User: The target is a DUF2185 domain-containing protein from the Terrabacteria group, possibly just one domain of it: MEINKEWKFNDVENTAVFTTMQVINEDMPILYVSHDEEDGAWQFHHGENINIEDAMIVSLAHMVYLDGTLTQLVDLPLGWIATRKSINDSWKKERK
The starting nanobody is: EVQLLESGGGLVQPGGSLRLSCAASGRAFIFFRLAWFRQAPGKERELVSEIFVNGNENYADSVKGRFTISRDNSKNTLYLQMNSLKPEDTAVYYCNARFNLGDWTLEYWGQGTLVTVSS

Structure prediction before any mutation:
């Protein structure tokens, strides 16, 4: 496994972040990212039909390993989201 | 499902100290923004302090410098260290946990623990 040699997020590698089992276990693409204003938390998920029952916590590094394009979002401000239609599309950033 | 149970309340003299605990049961304690609220008789419930998943802390102005919030994720426990207590700190103190995922919000409350500051 080849890991990015330089960590780009301000949050440390083992920061707890939210995702879904669809992303982790079912290889669904990450299509929605939020950097939540209230608590500074990051969420990464497949975008639609999100159920709380499927929520998972993993490390931020785990998410970056799964999808290196997440490093394009290191500057995403608190209270903002980033969405895309597919892994081949650009992130659309907007205030939540 | 998350259940929250506060403890550590009691009667204390002005200038004294208390440490409140809130034990959480259920999954996913580390997902939650945790908070202490209080409600004095005849008053509205007010935020005392909160601690976020990323470790950031906020305090009401009336308790800054006197109260310290902390969490121990290995014990699923939230704490409030209360020093230099004043009669106006008398209230029922509630533990609160909130988790947002997308547009979905989970929020849980404990049943409260009474703190009385009186000479």
């Amino acid at each position: 496994m080849e890991i990015n040699k330089e960590w780009k997020f301000n949050d440390v590698e083992n920061t707890a972040v939210f995702t879904t089992m669809q992303v982790i276990n079912e290889d669904m693409p990450i299509l929605y990212v939020s950097h939540d204003e209230e608590d500074g938390a990051w969420q990464f998920h497949h975008g639609e039909n999100i159920n709380i029952e499927d929520a998972m916590i993993v490390s931020l590094a785990h998410m970056v390993y799964l999808d290196g394009t997440l490093t394009q979002l290191v500057d995403l401000p608190l209270g903002w989201i980033a969405t895309r239609k597919s892994i081949n599309d650009s992130w659309k950033k907007e205030r939540k | 499902e998350v259940q929250l149970l506060e403890s550590g309340g009691g009667l204390v003299q002005p200038g004294g100290s208390l440490r409140l605990s809130c034990a959480a049961s259920g999954r996913a304690f580390i997902f939650f923004r945790l908070a202490w609220f209080r409600q004095a008789p005849g008053k509205e419930r007010e935020l005392v302090s909160e601690i976020f998943v990323n470790g950031n802390e906020n305090y009401a102005d009336s308790v800054k410098g006197r109260f310290t919030i902390s969490r121990d994720n290995s014990k699923n426990t939230l704490y409030l260290q209360m020093n230099s207590l004043k009669p106006e700190d008398t209230a029922v103190y509630y533990c609160n946990a909130r988790f947002n995922l997308g547009d979905w919000t989970l929020e849980y409350w404990g049943q409260g623990t009474l703190v009385t500051v009186s000479s």
Where is the site?

Expert: It spans the target's strand residues A16, F18, T19, T20, Y32, Q43, H45, A55, M56 and I57, helical I52, E53 and D54, and loop residues T15, E38, I50, N51 and K96. Numbering is sequential along each chain, not by an antibody scheme. All structures and binding effects here come from a model, with nothing measured.

User: Replacements are in the nanobody, and each variant is compared with the parent sequence, the best so far. What about F52S and V53N in CDR2, with G102I in CDR3?

Expert: The starting nanobody has no reliable placement on the target, so the old residues' contacts are unknown. This variant is predicted to weaken binding. Its placement is also uncertain, leaving no structural explanation.

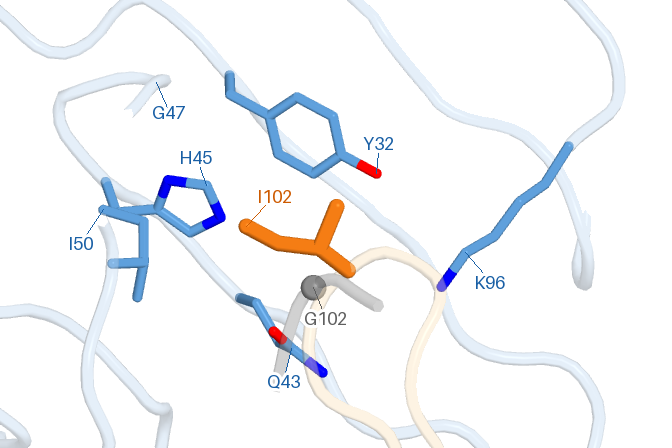
G102I near target Q43, H45 and I50, with the old side chain gray, the new one orange and target residues blue. These views use one predicted model apiece and draw its polar contacts as dashes; a bond that most other predictions lack is treated as absent in the text.

User: And F52Y and N54D in CDR2, with L101T in CDR3?

Expert: These also start without known partners. Computed binding goes down, and with no trustworthy pose, none can be singled out.

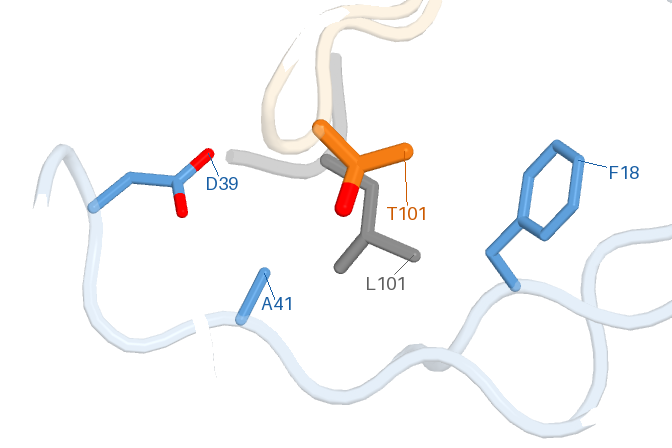
L101T with target F18, D39 and A41, the old binder overlaid on the new pose.

User: What if F31A in CDR1 joins F52A?

Expert: Neither phenylalanine has established contacts. Trimming both is expected to reduce affinity. The pose stays unresolved, so lost aromatic surface is only a possible cause.

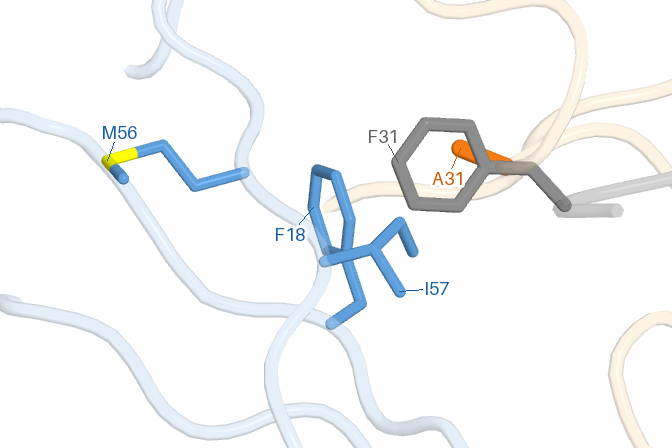
F31A beside target F18, M56 and I57.

User: How about R27Y in CDR1, with F99N and L101V in CDR3?

Expert: Their original partners are likewise unknown. The variant is inferior by the score and has no dependable pose to show why.

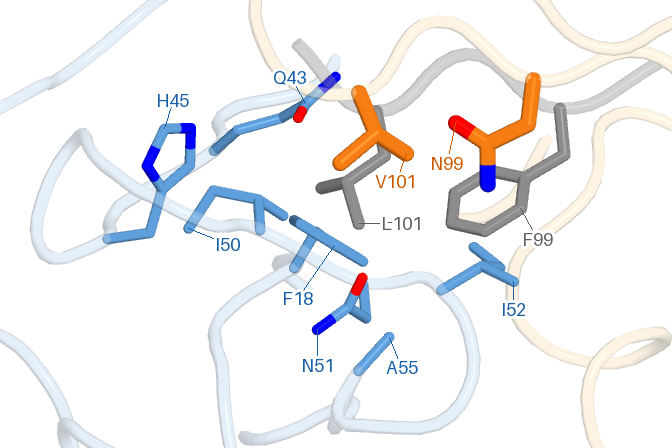
L101V and F99N near target F18, I50 and I52.

User: F31D with L106G, in CDR3?

Expert: Both remove hydrophobic side chains whose contacts are undefined. The result is less likely to bind, by the model, and still cannot be placed.

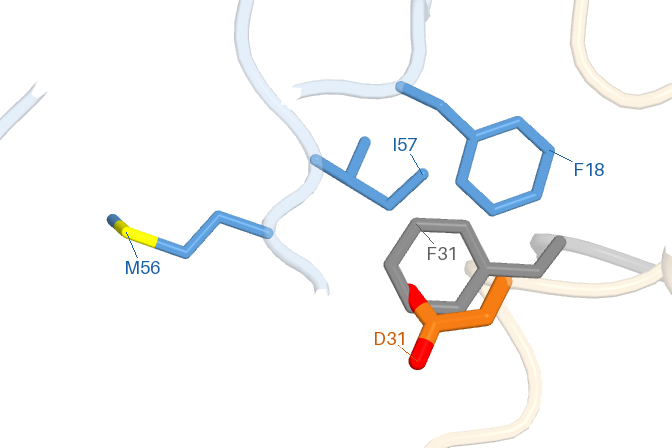
F31D beside target F18, M56 and I57.

User: F52L alone?

Expert: This exchanges an aromatic ring, still without assigned partners, for a branched aliphatic group. Predicted binding weakens. Leucine seems a poorer choice in this background, though no firm pose explains it.

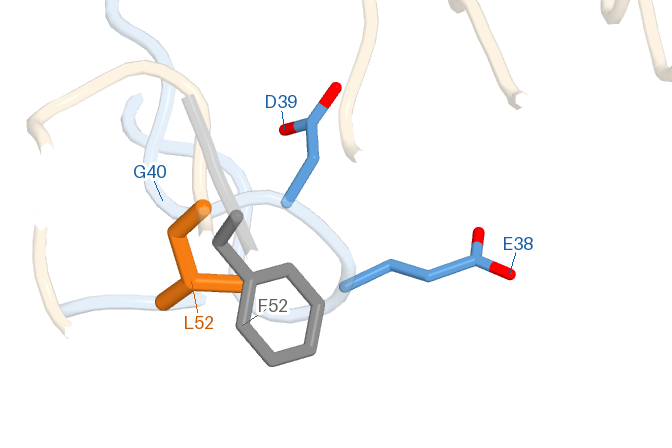
F52L near target E38, D39 and G40.

User: L106D alone?

Expert: L106 has no known contacts. The replacement is expected to enhance affinity, and it joins the parent sequence. A credible pose now emerges, with D106 just grazing target I52. So light a touch does not explain the gain; an effect on the shape of CDR3 is one possibility.

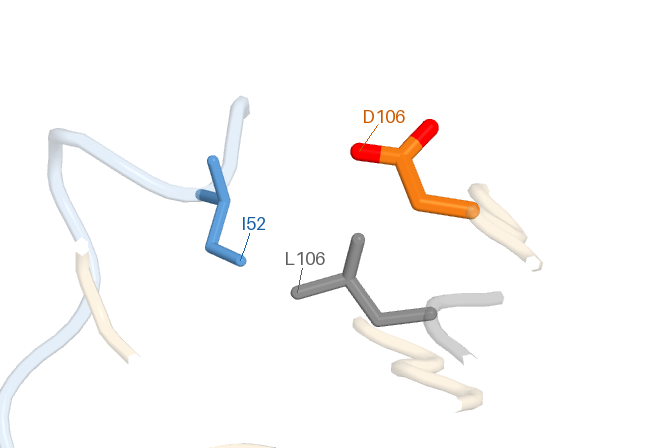
L106D beside target I52.

User: What does L101F do?

Expert: L101 rests against target H45 and I50. With phenylalanine, computed binding goes up, and the replacement is kept. F101 retains those neighbors and reaches target F18, T19, T20, Q43, N51, I52 and A55. The broad ring probably fills this partly hydrophobic pocket more completely. Binder N100 also gains a hydrogen bond to target E38, while binder F52 loses its packing there.

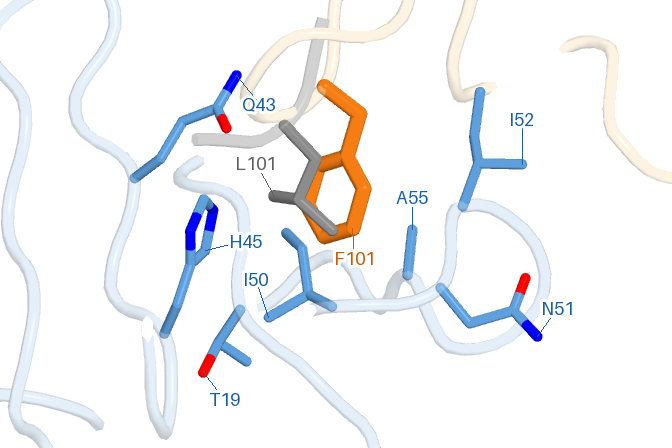
L101F among target T19, Q43, H45, I50 and I52.

User: Then F101K, G102R and D106I together?

Expert: F101 occupies that pocket, the G102 backbone hydrogen-bonds to target Q43, and D106 lies against target I52. The variant is far less likely to bind, by the model, and loses its defined pose. Burying lysine's charge in place of the ring could be costly, but the other replacements may contribute.

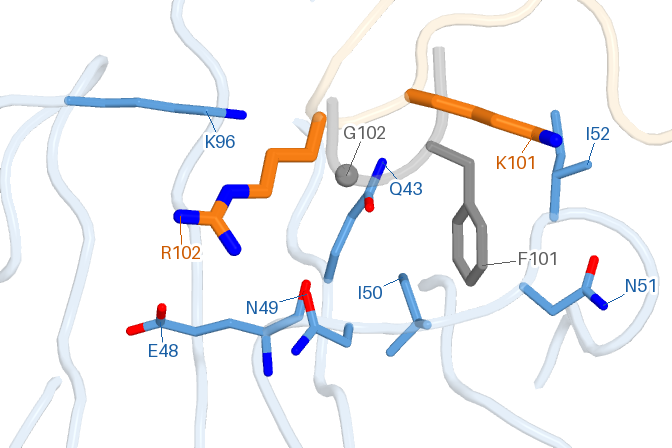
F101K and G102R near target Q43, I50 and K96, with the variant overlaid on the earlier pose.

User: G102A and W104Q, both in CDR3?

Expert: G102 makes its backbone bond to target Q43, and W104 leans on target I52. The pair is predicted to strengthen binding and is carried forward. A102 keeps the bond and adds contact with target I50. Q104 still touches I52, and hydrogen-bonds to the backbone of I50 and I52.

Binder D103 gains a salt bridge to target K96, although N100 loses its E38 bond and F101 its H45 contact. A small methyl group and a flexible amide plausibly fit this edge well, but their contributions cannot be separated.

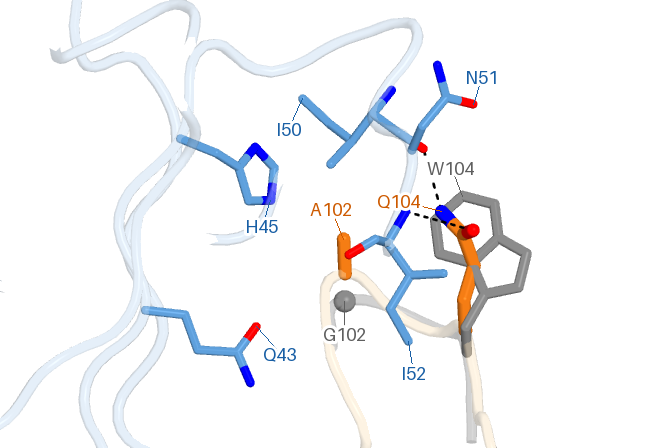
G102A and W104Q near target Q43, I50 and I52.

User: What about F99W, F101G and T105V?

Expert: F99 contacts target F18, I52 and A55, F101 fills the pocket, and T105 brushes target I52. Expected affinity falls. The pose shifts: W99 meets target F18, Q43, I50 and I52, G101 makes only a backbone bond to target K96, and V105 has no lasting contact. Binder F31 leaves target A55 and M56 for V17. New hydrogen bonds from binder E1 and R27 apparently cannot make up for the changes, with the missing F101 ring a likely culprit.

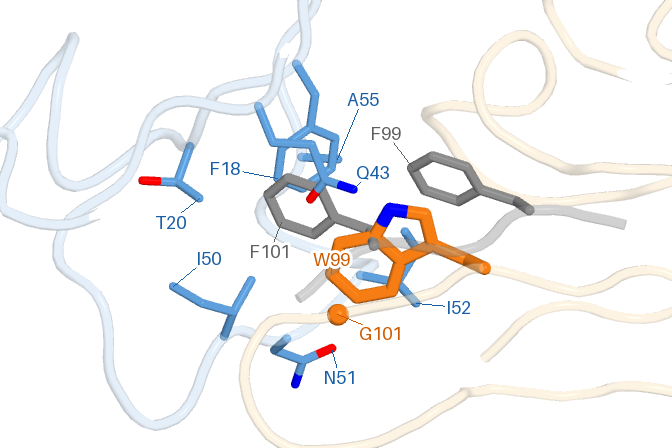
F101G and F99W near target F18, Q43, I50 and I52.

User: And F101V with D106V?

Expert: These replace the pocket ring and the aspartate touching target I52. By the score, this variant is inferior. V101 reaches only target F18 and I50, V106 makes no stable contact, and the pose moves again. Valine is hydrophobic but probably too small for the pocket, though D106V may share the blame.

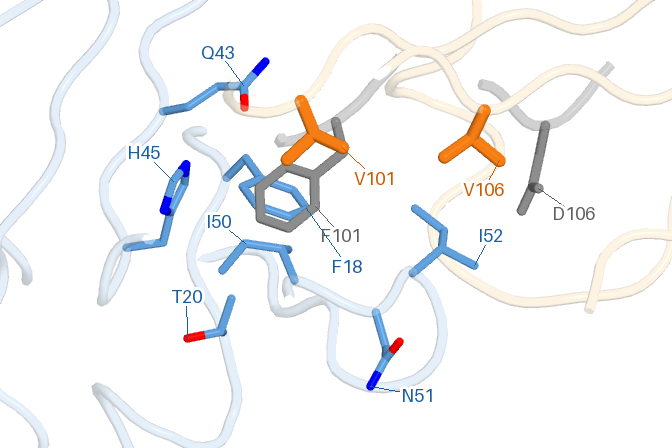
F101V and D106V with target F18, I50 and I52.

User: F99L by itself?

Expert: F99 sits against target F18, I52 and A55. Computed binding is about unchanged, so the parent sequence stays. L99 keeps F18 and I52 but drops A55, while binder R27 gains contact with target E53. Aromaticity seems unnecessary at position 99.

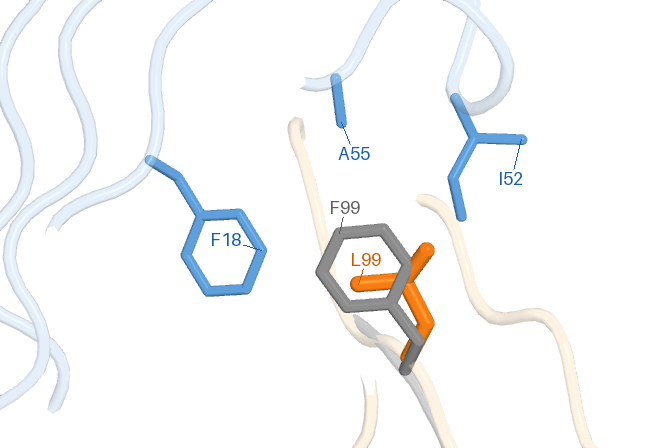
F99L beside target F18, I52 and A55.

User: A28S, I30V and F31V, all in CDR1?

Expert: A28 has no consistent partner, I30 touches target I57, and F31 covers target F18, A55, M56 and I57. Predicted affinity holds roughly level, and the variant is not adopted. S28 stays free, V30 keeps I57, and V31 keeps F18 and I57. Smaller hydrophobic groups appear adequate on this patch.

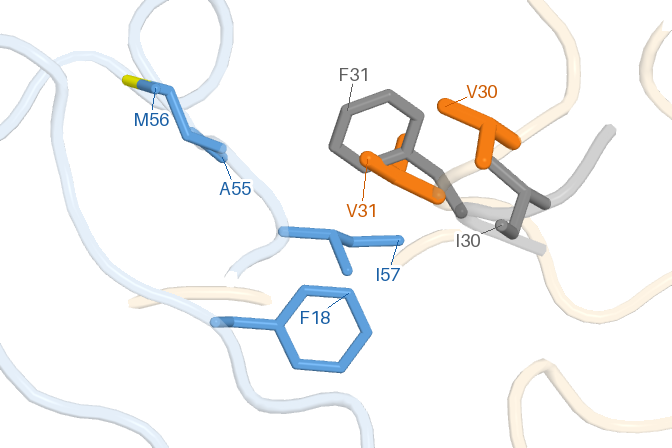
F31V and I30V near target F18, A55, M56 and I57.

User: R27S, F31Y and Q104D?

Expert: R27 hydrogen-bonds to the backbone of target I52, F31 covers the same patch, and Q104 bonds to the target backbone at I50 and I52. Together they are expected to reduce affinity. Y31 preserves the packing and adds a bond to the backbone of target A55, but S27 disengages and D104 merely touches I52. Binder N100 regains target E38, while F101 loses T19.

The lost backbone bonds may be responsible. Serine is much shorter than arginine, and aspartate cannot donate a hydrogen bond as glutamine does.

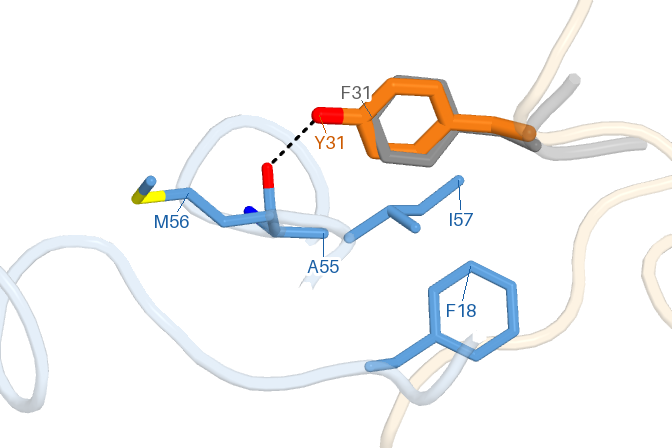
F31Y beside target F18, A55, M56 and I57.

User: A28S on its own?

Expert: A28 makes no persistent contact with the target. The variant is about as likely to bind, by the model, and the parent sequence stands. S28 finds no partner either, which probably explains the indifference.

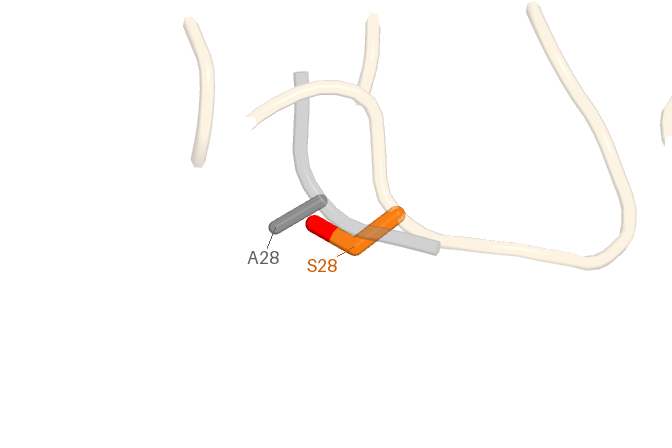
A28S, with no target residue close enough to draw.

User: What happens with F31V, F52D and F99L?

Expert: F31 covers target F18 and A55 to I57, F52 lies against target E38 and D39, and F99 touches target F18, I52 and A55. The combination is superior by the score and becomes the parent sequence. V31 contacts M56 and I57, L99 keeps F18 and I52, and D52 has no regular partner. Binder R27 gains packing and a hydrogen bond to the backbone at target E53, and binder V53 gains target I57.

F31V and F99L appeared earlier in neutral variants, which makes F52D a candidate, but it is never tested alone. Releasing a bulky ring from an acidic loop might let the nanobody settle differently.

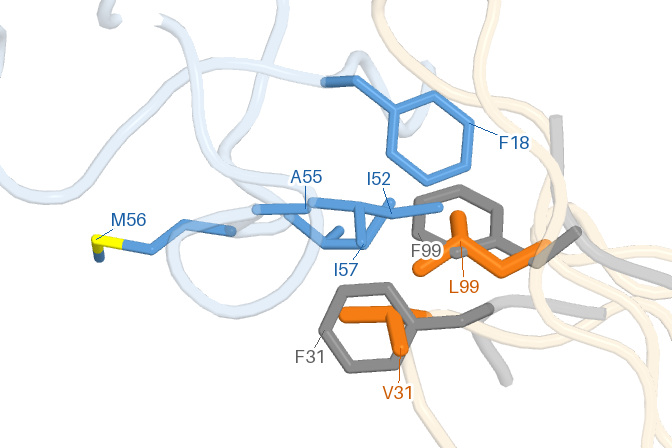
F31V and F99L near target F18, I52, M56 and I57.

User: Which design is best overall?

Expert: That last variant, carrying F31V, F52D, F99L, L101F, G102A, W104Q and L106D. Its predicted binding is far better than the start's, and its modelled interface is confident.

Its sequence is: EVQLLESGGGLVQPGGSLRLSCAASGRAFIVFRLAWFRQAPGKERELVSEIDVNGNENYADSVKGRFTISRDNSKNTLYLQMNSLKPEDTAVYYCNARLNFADQTDEYWGQGTLVTVSS

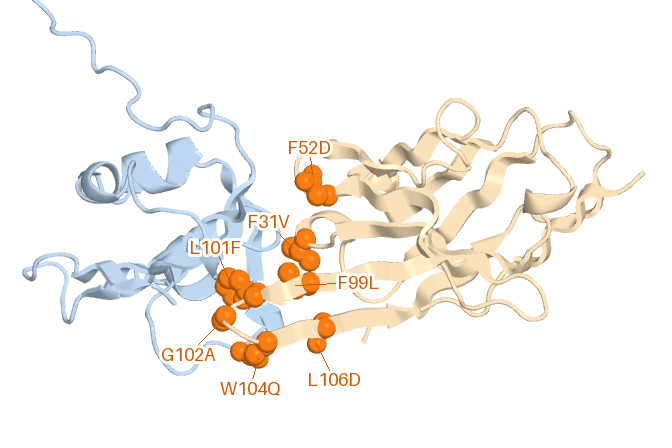
The final complex, with the target pale blue, the binder pale orange and side chains that differ from the start as orange spheres.

User: What does this target want from a binder?

Expert: The predictions favor a large aromatic residue at binder position 101, in the pocket lined by target F18, T19, T20, Q43, H45, I50, I52 and A55. Moderate hydrophobic side chains suffice around it: L99 on target F18 and I52, V31 on M56 and I57, V53 on F18 and I57, and little A102 on I50.

They also favor polar groups at the rim. Binder R27 hydrogen-bonds to the target backbone at I52 and E53, Q104 at I50, and N54 at A16. Binder N100 bonds to target E38, the backbones of N100 and A102 hold target Q43, and D103 pairs with target K96. Aspartate is favored at binder position 106 and accommodated at 52, for reasons the contacts leave open.

The model argues against small or charged residues at 101, hydrophobic ones at 106, and shortening R27 and Q104, although most of that evidence comes from combined replacements.